# Tuning an antibody against a DUF2283 protein

The target is a DUF2283 domain-containing protein from Aerosakkonema: MNIHYDPEVDALYIELLPLAPGTAENRELTEDIIADYSADGKLAGLEILDASQVLGEQLQEIIVEDASVGVIHRLALL

The starting binder is an antibody Fv: VH: EVQLVESGGGLVQPGGSLRLSCAASGFTFSDYAMHWVRQAPGKGLEWVASIYVESGATYYADSVKGRFTISADTSKNTAYLQMNSLRAEDTAVYYCARALSAYIQTAMAYWGQGTLVTVSS VL: DIQMTQSPSSLSASVGDRVTITCRASQSIIPYLAWYQQKPGKAPKLLIYSARSLQSGVPSRFSGSRSGTDFTLTISSLQPEDFATYYCQQDDSGRATFGQGTKVEIK

This is the structural model for those sequences.
């Protein structure tokens, strides 16, 4: 799972499944959140527009909790 | 610095063919969508075609579908528009443009200077 | 394709005026709407992307807003360099559509 923050447009892209660029079927979930579906109907990505306003302080880092081994990872996103 | 330079415009007879080039520099060419947008004299902007360079996915306006082909050559950092079966209504300045973002489908942020195509007897 | 109906087709205004330009999308409410400024003999210049986001280097007197399928470009206090033609552009799943343009002229 890949997470991309694009500071030029202040948008966060979460790639849930591999999707070739330009092949998404876009669906608006909210004004600021767009779901990207593959041609076979699977949810492959999420776009969060205006990410610094929508997420605020939550954009600063990503917390990954793996309860199976009791580990917490903190990744600076900036 | 992002730069886009169109070339290949000129005078052509109806039914003829012409190939436009858009030489790109200052960014990773394969990461971005490239667009062709045209403007007939005294008229508004009309989107023509787009290519997502990495995947090869292409899209065409209905007015040119079946006659025009957009392509890209990553070894030359150049996008192309092959125009066949040209008509008088294809007379326009043709711009190439690059998408604003590599990741989020959005606006056309960088534009070339345009190249004039005139289709006339 | 999504059709974009832009209004007005032209307007006359004075320096310092507040100017509003509207685009209506025929269907599909996706926030991939952009506004461009174009001066004679020049390529278009991006002003607003994603309906309301200001492009880098564009003065803050430009703003974009959305209500349903209606999108609005506002110039809060018109300056001499703002006399130009303005276009909206919708992008939906790889396809783009421009509005027909609005010419802003000196009154």
């Amino acid at each position: 799972m890949n997470i991309h923050y694009d500071p030029e447009v202040d948008a966060l892209y979460i790639e849930l499944l591999p999707l070739a660029p330009g092949t998404a079927e876009n669906r608006e979930l909210t004004e600021d959140i767009i779901a990207d579906y593959s041609a076979d109907g699977k949810l492959a990505g999420l776009e969060i527009l205006d990410a610094s306003q929508v997420l605020g302080e939550q954009l600063q880092e990503i917390i990954v909790e793996d309860a199976s081994v009791g580990v917490i990872h903190r990744l600076a996103l900036l | 610095e992002v730069q886009l330079v169109e070339s290949g415009g000129g005078l052509v007879q109806p039914g003829g063919s012409l190939r436009l080039s858009c030489a790109a520099s200052g960014f990773t060419f394969s990461d971005y969508a490239m667009h062709w947008v045209r403007q007939a004299p005294g008229k508004g902007l009309e989107w023509v075609a787009s290519i997502y360079v990495e995947s090869g996915a292409t899209y065409y306006a209905d007015s040119v579908k079946g006659r025009f082909t957009i392509s890209a050559d990553t070894s030359k950092n150049t996008a192309y528009l092959q125009m066949n079966s040209l008509r008088a209504e294809d007379t326009a300045v043709y711009y190439c443009a690059r998408a604003l973002s590599a990741y989020i489908q959005t606006a056309m942020a960088y534009w070339g200077q345009g190249t004039l195509v005139t289709v006339s007897s | 394709d999504i059709q974009m109906t832009q209004s007005p087709s032209s307007l006359s205004a004075s320096v310092g005026d507040r100017v509003t330009i509207t685009c209506r999308a025929s269907q599909s409410i996706i926030p991939y709407l952009a506004w461009y400024q174009q001066k004679p003999g020049k390529a278009p210049k991006l002003l607003i992307y994603s309906a309301r986001s200001l492009q880098s280097g564009v003065p803050s007197r430009f703003s974009g807003s959305r209500s349903g399928t209606d999108f609005t470009l506002t110039i809060s206090s018109l300056q001499p360099e703002d006399f130009a033609t303005y276009y909206c552009q919708q992008d939906d799943s790889g396809r783009a559509t421009f509005g027909q343009g609005t010419k802003v002229e000196i009154k």

At the site, the heavy chain covers the target's Ala20 to Gly22 loop and its His4 to Ala11 stretch. The light chain meets Asn26, Ile34 and acidic residues including Glu28, Asp32 and Glu47.

Antibody residues are marked heavy or light and numbered sequentially along each chain; unmarked residues are the target's. All structures and binding outcomes here are predictions, not measurements.

## 1. Heavy 100, 103 and 110, light 30

Our model estimates that heavy Leu100 to Tyr, heavy Tyr103 to Lys, heavy Tyr110 to Asn and light Ile30 to Val together diminish binding. Heavy Lys103 leaves His4 and Asp6 for Tyr13, and heavy Asn110 drops a hydrogen bond to Glu8. These losses may outweigh heavy Tyr100's new bond to the Glu8 backbone. The start remains the running best.

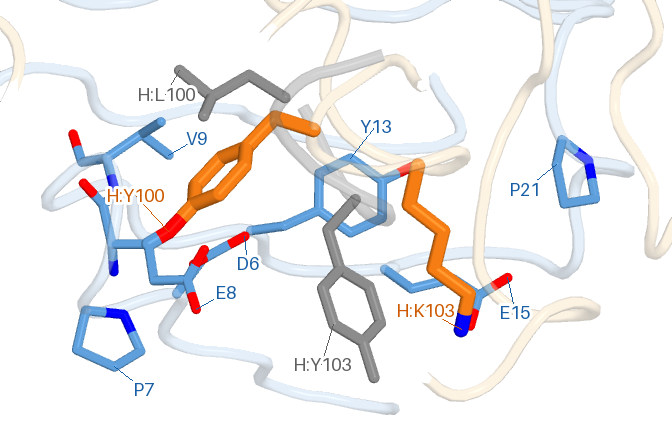
Heavy Leu100 to Tyr and Tyr103 to Lys near Asp6, Glu8, Val9 and Tyr13, with old side chains gray, new ones orange and target residues blue. In every panel, a dashed line is a polar contact in that particular model; the text goes by what most predictions agree on, which may be fewer bonds.

## 2. Heavy 57, 102 and 103, light 92

With heavy Ala57 to Tyr, heavy Ala102 to Ser, heavy Tyr103 to Ile and light Asp92 to His, the predicted interaction gains strength. The larger heavy Tyr57 rests against Thr23, while heavy Ile103 fits against His4, Ala11 and Tyr13. Better packing is a likely explanation, though no mutation is tested alone. All four carry forward.

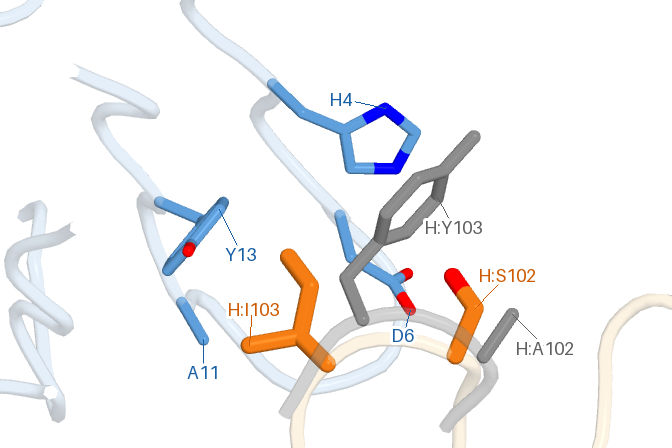
Heavy Tyr103 to Ile and Ala102 to Ser near His4, Asp6, Ala11 and Tyr13.

## 3. Heavy 57 and 100, light 52

Built from the running best, the mutant with heavy Tyr57 to Val, heavy Leu100 to Phe and light Arg52 to Tyr is predicted to be far weaker. It cannot be placed reliably on the target, so its contacts are unknown. Giving up the ring on Thr23 and the salt bridges to Asp32 and Asp50 may contribute.

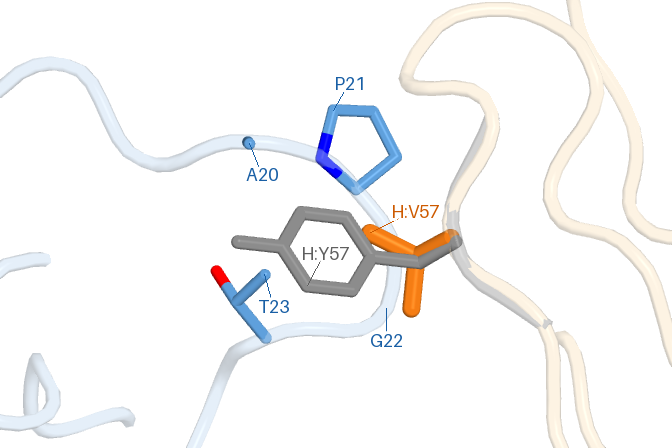
Heavy Tyr57 to Val, with Ala20 through Thr23.

## 4. Heavy 52, light 30

After heavy Tyr52 to Ser and light Ile30 to Leu, the modelled interface is plausibly less stable. The small serine keeps Pro21 but misses Gly22, and the differently branched leucine loses Ile34. Nearby, heavy Ser55 loses its hydrogen bond to the Pro21 backbone.

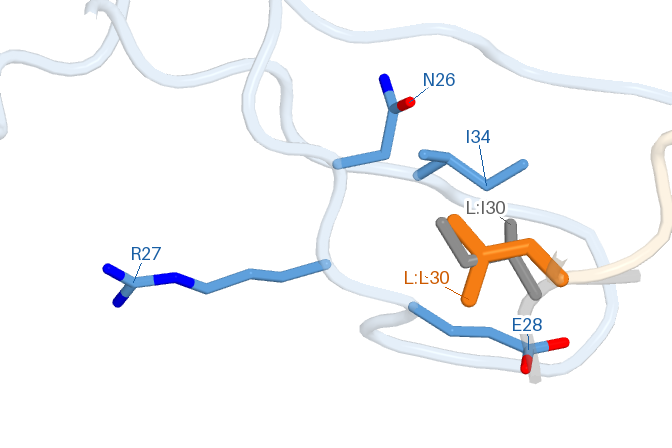
Light Ile30 to Leu near Asn26 and Ile34.

## 5. Heavy 101, light 32

Heavy Ser101 to Lys and light Tyr32 to Lys leave the antibody a weaker predicted binder. The serine's hydrogen bond to Asp6 disappears, as does the tyrosine's contact with Asn26. Light Lys32 forms a salt bridge with Glu47, but matching charges apparently cannot make up for the lost fit.

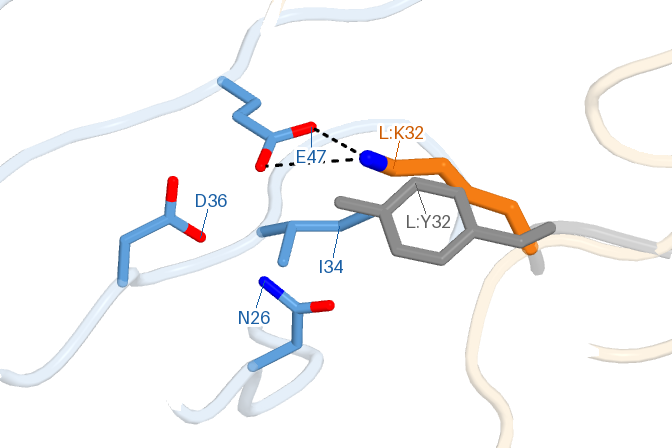
Light Tyr32 to Lys near Asn26, Ile34 and Glu47.

## 6. Heavy 55, light 49

Binding is computed for heavy Ser55 to Ile with light Tyr49 to Phe, and the pair hurts it. Both positions keep their packing but lose a hydroxyl, and their hydrogen bonds to the Pro21 and Val9 backbones vanish. Hydrophobic contact alone seems a poor substitute.

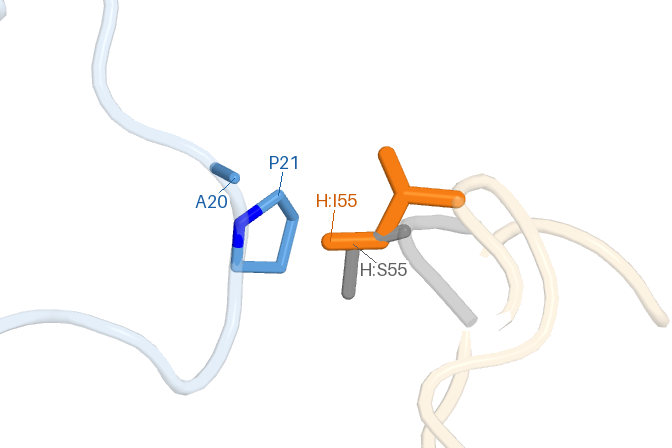
Heavy Ser55 to Ile beside Ala20 and Pro21.

## 7. Heavy 57, light 52

Our model estimates that heavy Tyr57 to Phe with light Arg52 to Leu leaves binding about the same. Phenylalanine still lies against Thr23, suggesting that the ring suffices. Leucine gives up the salt bridges to Asp32 and Asp50, which may therefore be worth little. Neither mutation is kept.

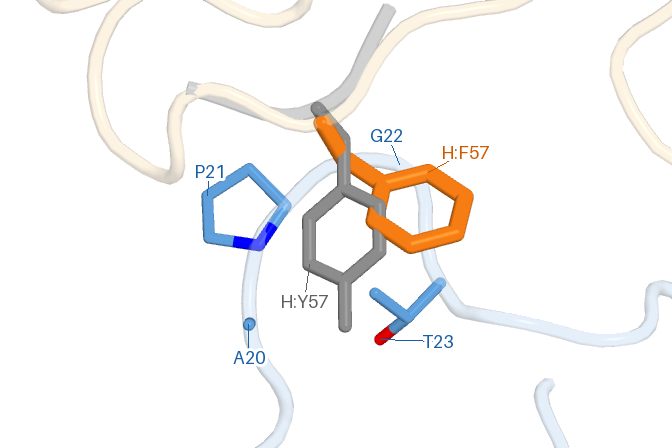
Heavy Tyr57 to Phe, with Ala20 through Thr23.

## 8. Light 31 and 94

With light Pro31 to Val and light Gly94 to Tyr, the predicted interaction gains strength over the running best. Where glycine has no lasting contact, tyrosine covers Gly22, Thr23 and Ala24 and hydrogen-bonds to the Ala24 backbone. Valine packs less than proline, so the tyrosine is the likelier contributor, though it is not tested alone. Both carry forward.

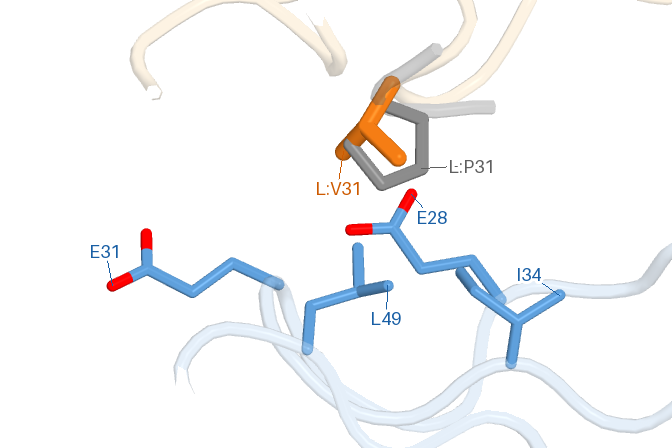
Light Pro31 to Val near Glu28, Glu31, Ile34 and Leu49.

## 9. Heavy 54, light 49, 50 and 94

This mutant adds heavy Glu54 to Asp, light Tyr49 to Gly, light Ser50 to Asn and light Tyr94 to Arg to the running best. It is the weaker predicted binder. Light Gly49 has no side chain to cover Val9. Light Arg94 bonds to the loop's backbone but packs only against Gly22, so the missing rings may explain the decline.

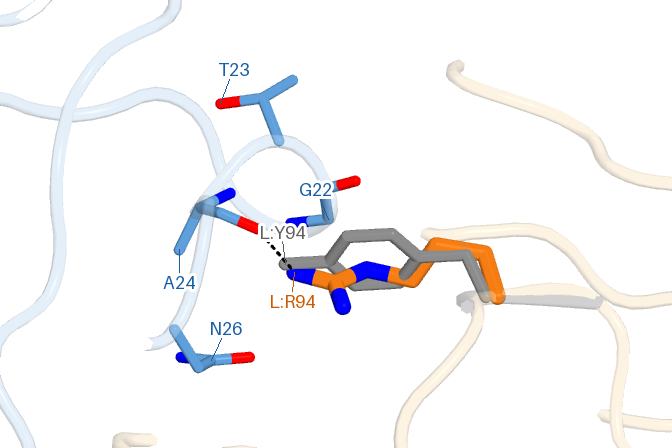
Light Tyr94 to Arg near Gly22, Thr23 and Ala24.

## 10. Heavy 102 and 110

After heavy Ser102 to Tyr and heavy Tyr110 to Arg, the modelled interface is plausibly as stable as before. Heavy 102 hardly engages the target either way, and the arginine replaces a hydrogen bond to Glu8 with a salt bridge, apparently an even trade. The running best stands.

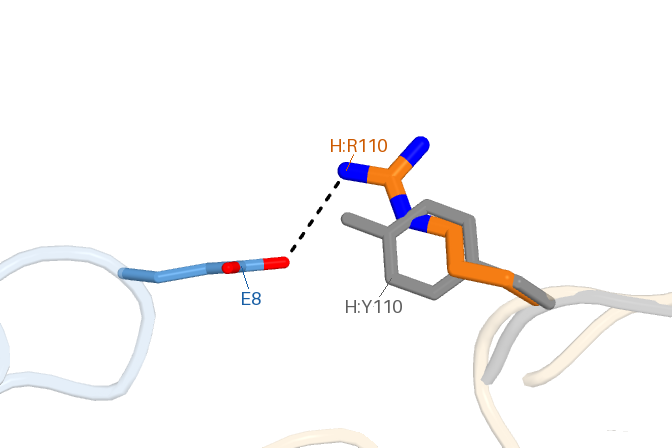
Heavy Tyr110 to Arg beside Glu8.

## 11. Heavy 55 and 103

Heavy Ser55 to Asp and heavy Ile103 to Pro leave a much weaker predicted binder. Aspartate cannot donate a hydrogen bond as serine does, and the link to the Pro21 backbone goes. Proline keeps Tyr13 but loses His4, Tyr5 and Asp6, so separate patches loosen at once.

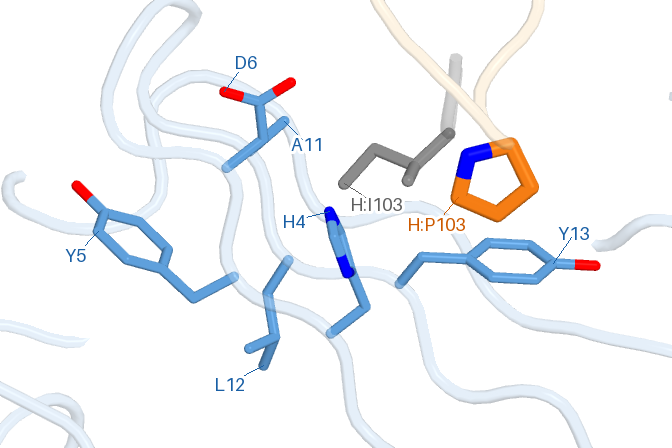
Heavy Ile103 to Pro near His4, Tyr5, Asp6 and Tyr13.

## 12. Heavy 54 and 109, light 55

Binding is computed for heavy Glu54 to Asp, heavy Ala109 to Gly and light Gln55 to Lys, which together help it. Their own contacts do not explain why: the aspartate only grazes Pro21, and the others make no lasting contact. The effect may be indirect, since heavy Gln105 gains a hydrogen bond to Asn26 and heavy Tyr110 settles against Glu8. All three carry forward.

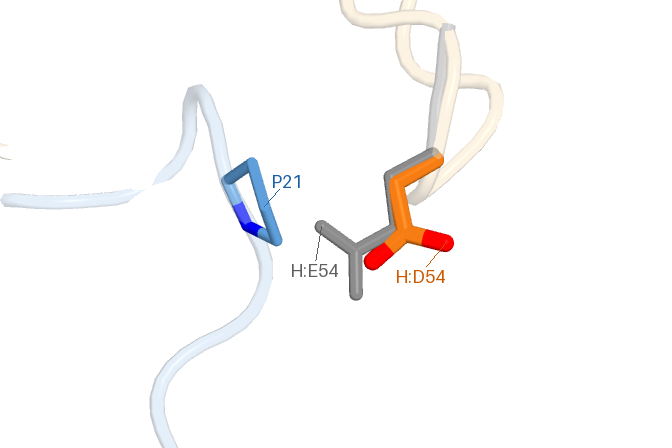
Heavy Glu54 to Asp beside Pro21.

## 13. Heavy 55, 57 and 104

Our model estimates that heavy Ser55 to Glu, heavy Tyr57 to Asp and heavy Ile104 to Val sharply diminish binding. The Pro21 hydrogen bond and Thr23 packing disappear, and carboxylates probably suit this uncharged stretch poorly. The shorter valine also stops reaching the hydrophobic Val9 and Leu49.

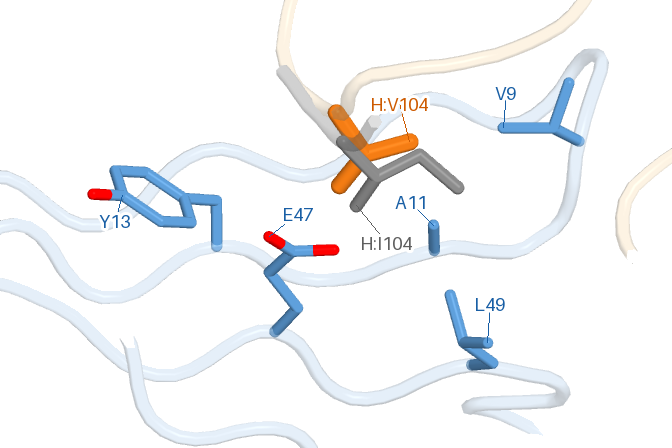
Heavy Ile104 to Val near Val9, Ala11, Glu47 and Leu49.

## 14. Heavy 52, 54 and 103, light 49

With heavy Tyr52 to Arg, heavy Asp54 to Glu, heavy Ile103 to Val and light Tyr49 to Leu, the predicted interaction loses a great deal of strength. Heavy Arg52 misses Gly22, heavy Val103 loses Tyr5, Leu12 and Tyr13, and light Leu49 lacks the hydrogen bond to Val9. The damage is probably cumulative.

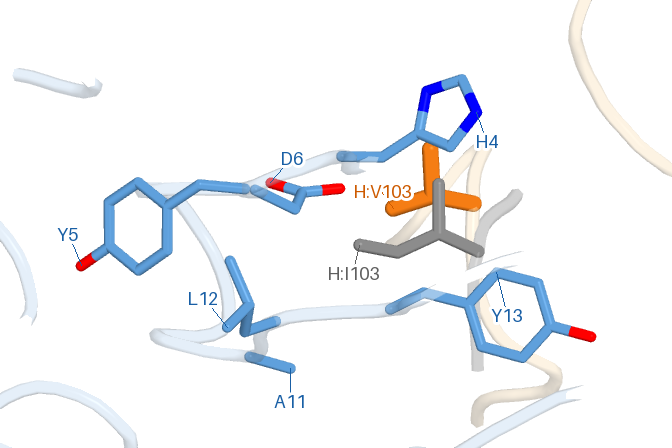
Heavy Ile103 to Val near His4, Tyr5, Leu12 and Tyr13.

## 15. Heavy 101, light 30

Built from the running best, the mutant with heavy Ser101 to Gly and light Ile30 to Phe is expected to bind far more weakly. Glycine removes the hydroxyl that bonds to Asp6, and phenylalanine loses Ile34 despite its size. A new backbone bond from heavy Ser102 to Asp6 apparently fails to compensate.

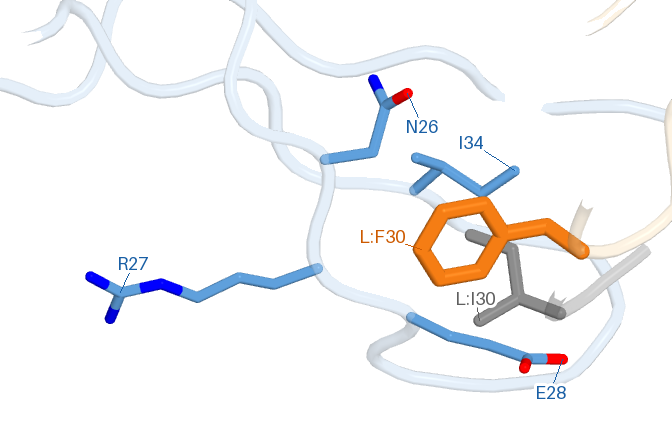
Light Ile30 to Phe near Asn26, Glu28 and Ile34.

## 16. Light 31 and 94

After light Val31 to Tyr and light Tyr94 to His, the modelled interface is plausibly far less stable. Histidine bonds to the Gly22 backbone but abandons Thr23 and Ala24, and heavy Gln105 loses its bond to Asn26. Light Tyr31's closer contact with Glu31 seems a poor return.

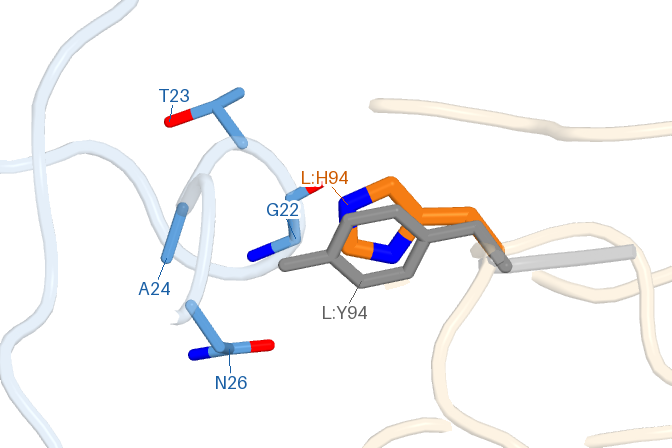
Light Tyr94 to His near Gly22, Thr23, Ala24 and Asn26.

## What this target wants

Mutant 12 is the overall best, with far better predicted binding than the start and a moderately confident interface: VH: EVQLVESGGGLVQPGGSLRLSCAASGFTFSDYAMHWVRQAPGKGLEWVASIYVDSGYTYYADSVKGRFTISADTSKNTAYLQMNSLRAEDTAVYYCARALSSIIQTAMGYWGQGTLVTVSS VL: DIQMTQSPSSLSASVGDRVTITCRASQSIIVYLAWYQQKPGKAPKLLIYSARSLKSGVPSRFSGSRSGTDFTLTISSLQPEDFATYYCQQDHSYRATFGQGTKVEIK

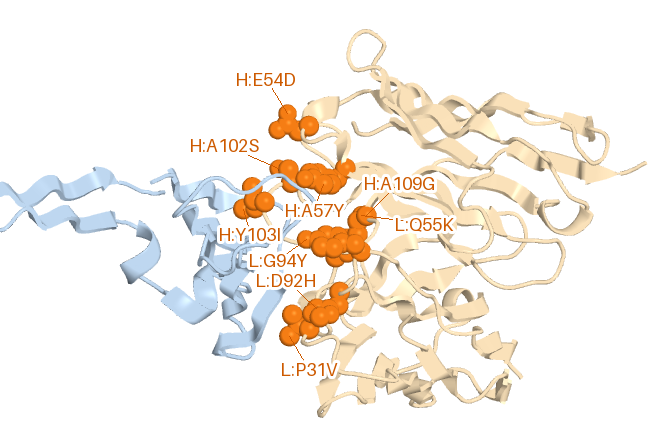
The final complex, with the target pale blue, the binder pale orange and side chains that differ from the start as orange spheres.

The predictions favor aromatic rings around the target's Ala20 to Ala24 loop, at heavy 52, heavy 57 and light 94. Against the strands, they favor isoleucine at heavy 103, heavy 104 and light 30, where shape seems to matter as well as hydrophobicity.

They also favor well-placed hydroxyls: heavy Ser55 for the Pro21 backbone, heavy Ser101 for Asp6, light Tyr32 for Glu47 and light Tyr49 for the Val9 backbone. There appears to be more freedom at heavy 110, where tyrosine or arginine can meet Glu8, and at light 52, where leucine is tolerated.

Mutants that strip those hydroxyls, shorten the isoleucines or put acids at heavy 55 and 57 all fare worse in the predictions, and adding lysine near the target's acids is no shortcut. Because every mutant combines mutations, each preference for a single position remains an inference.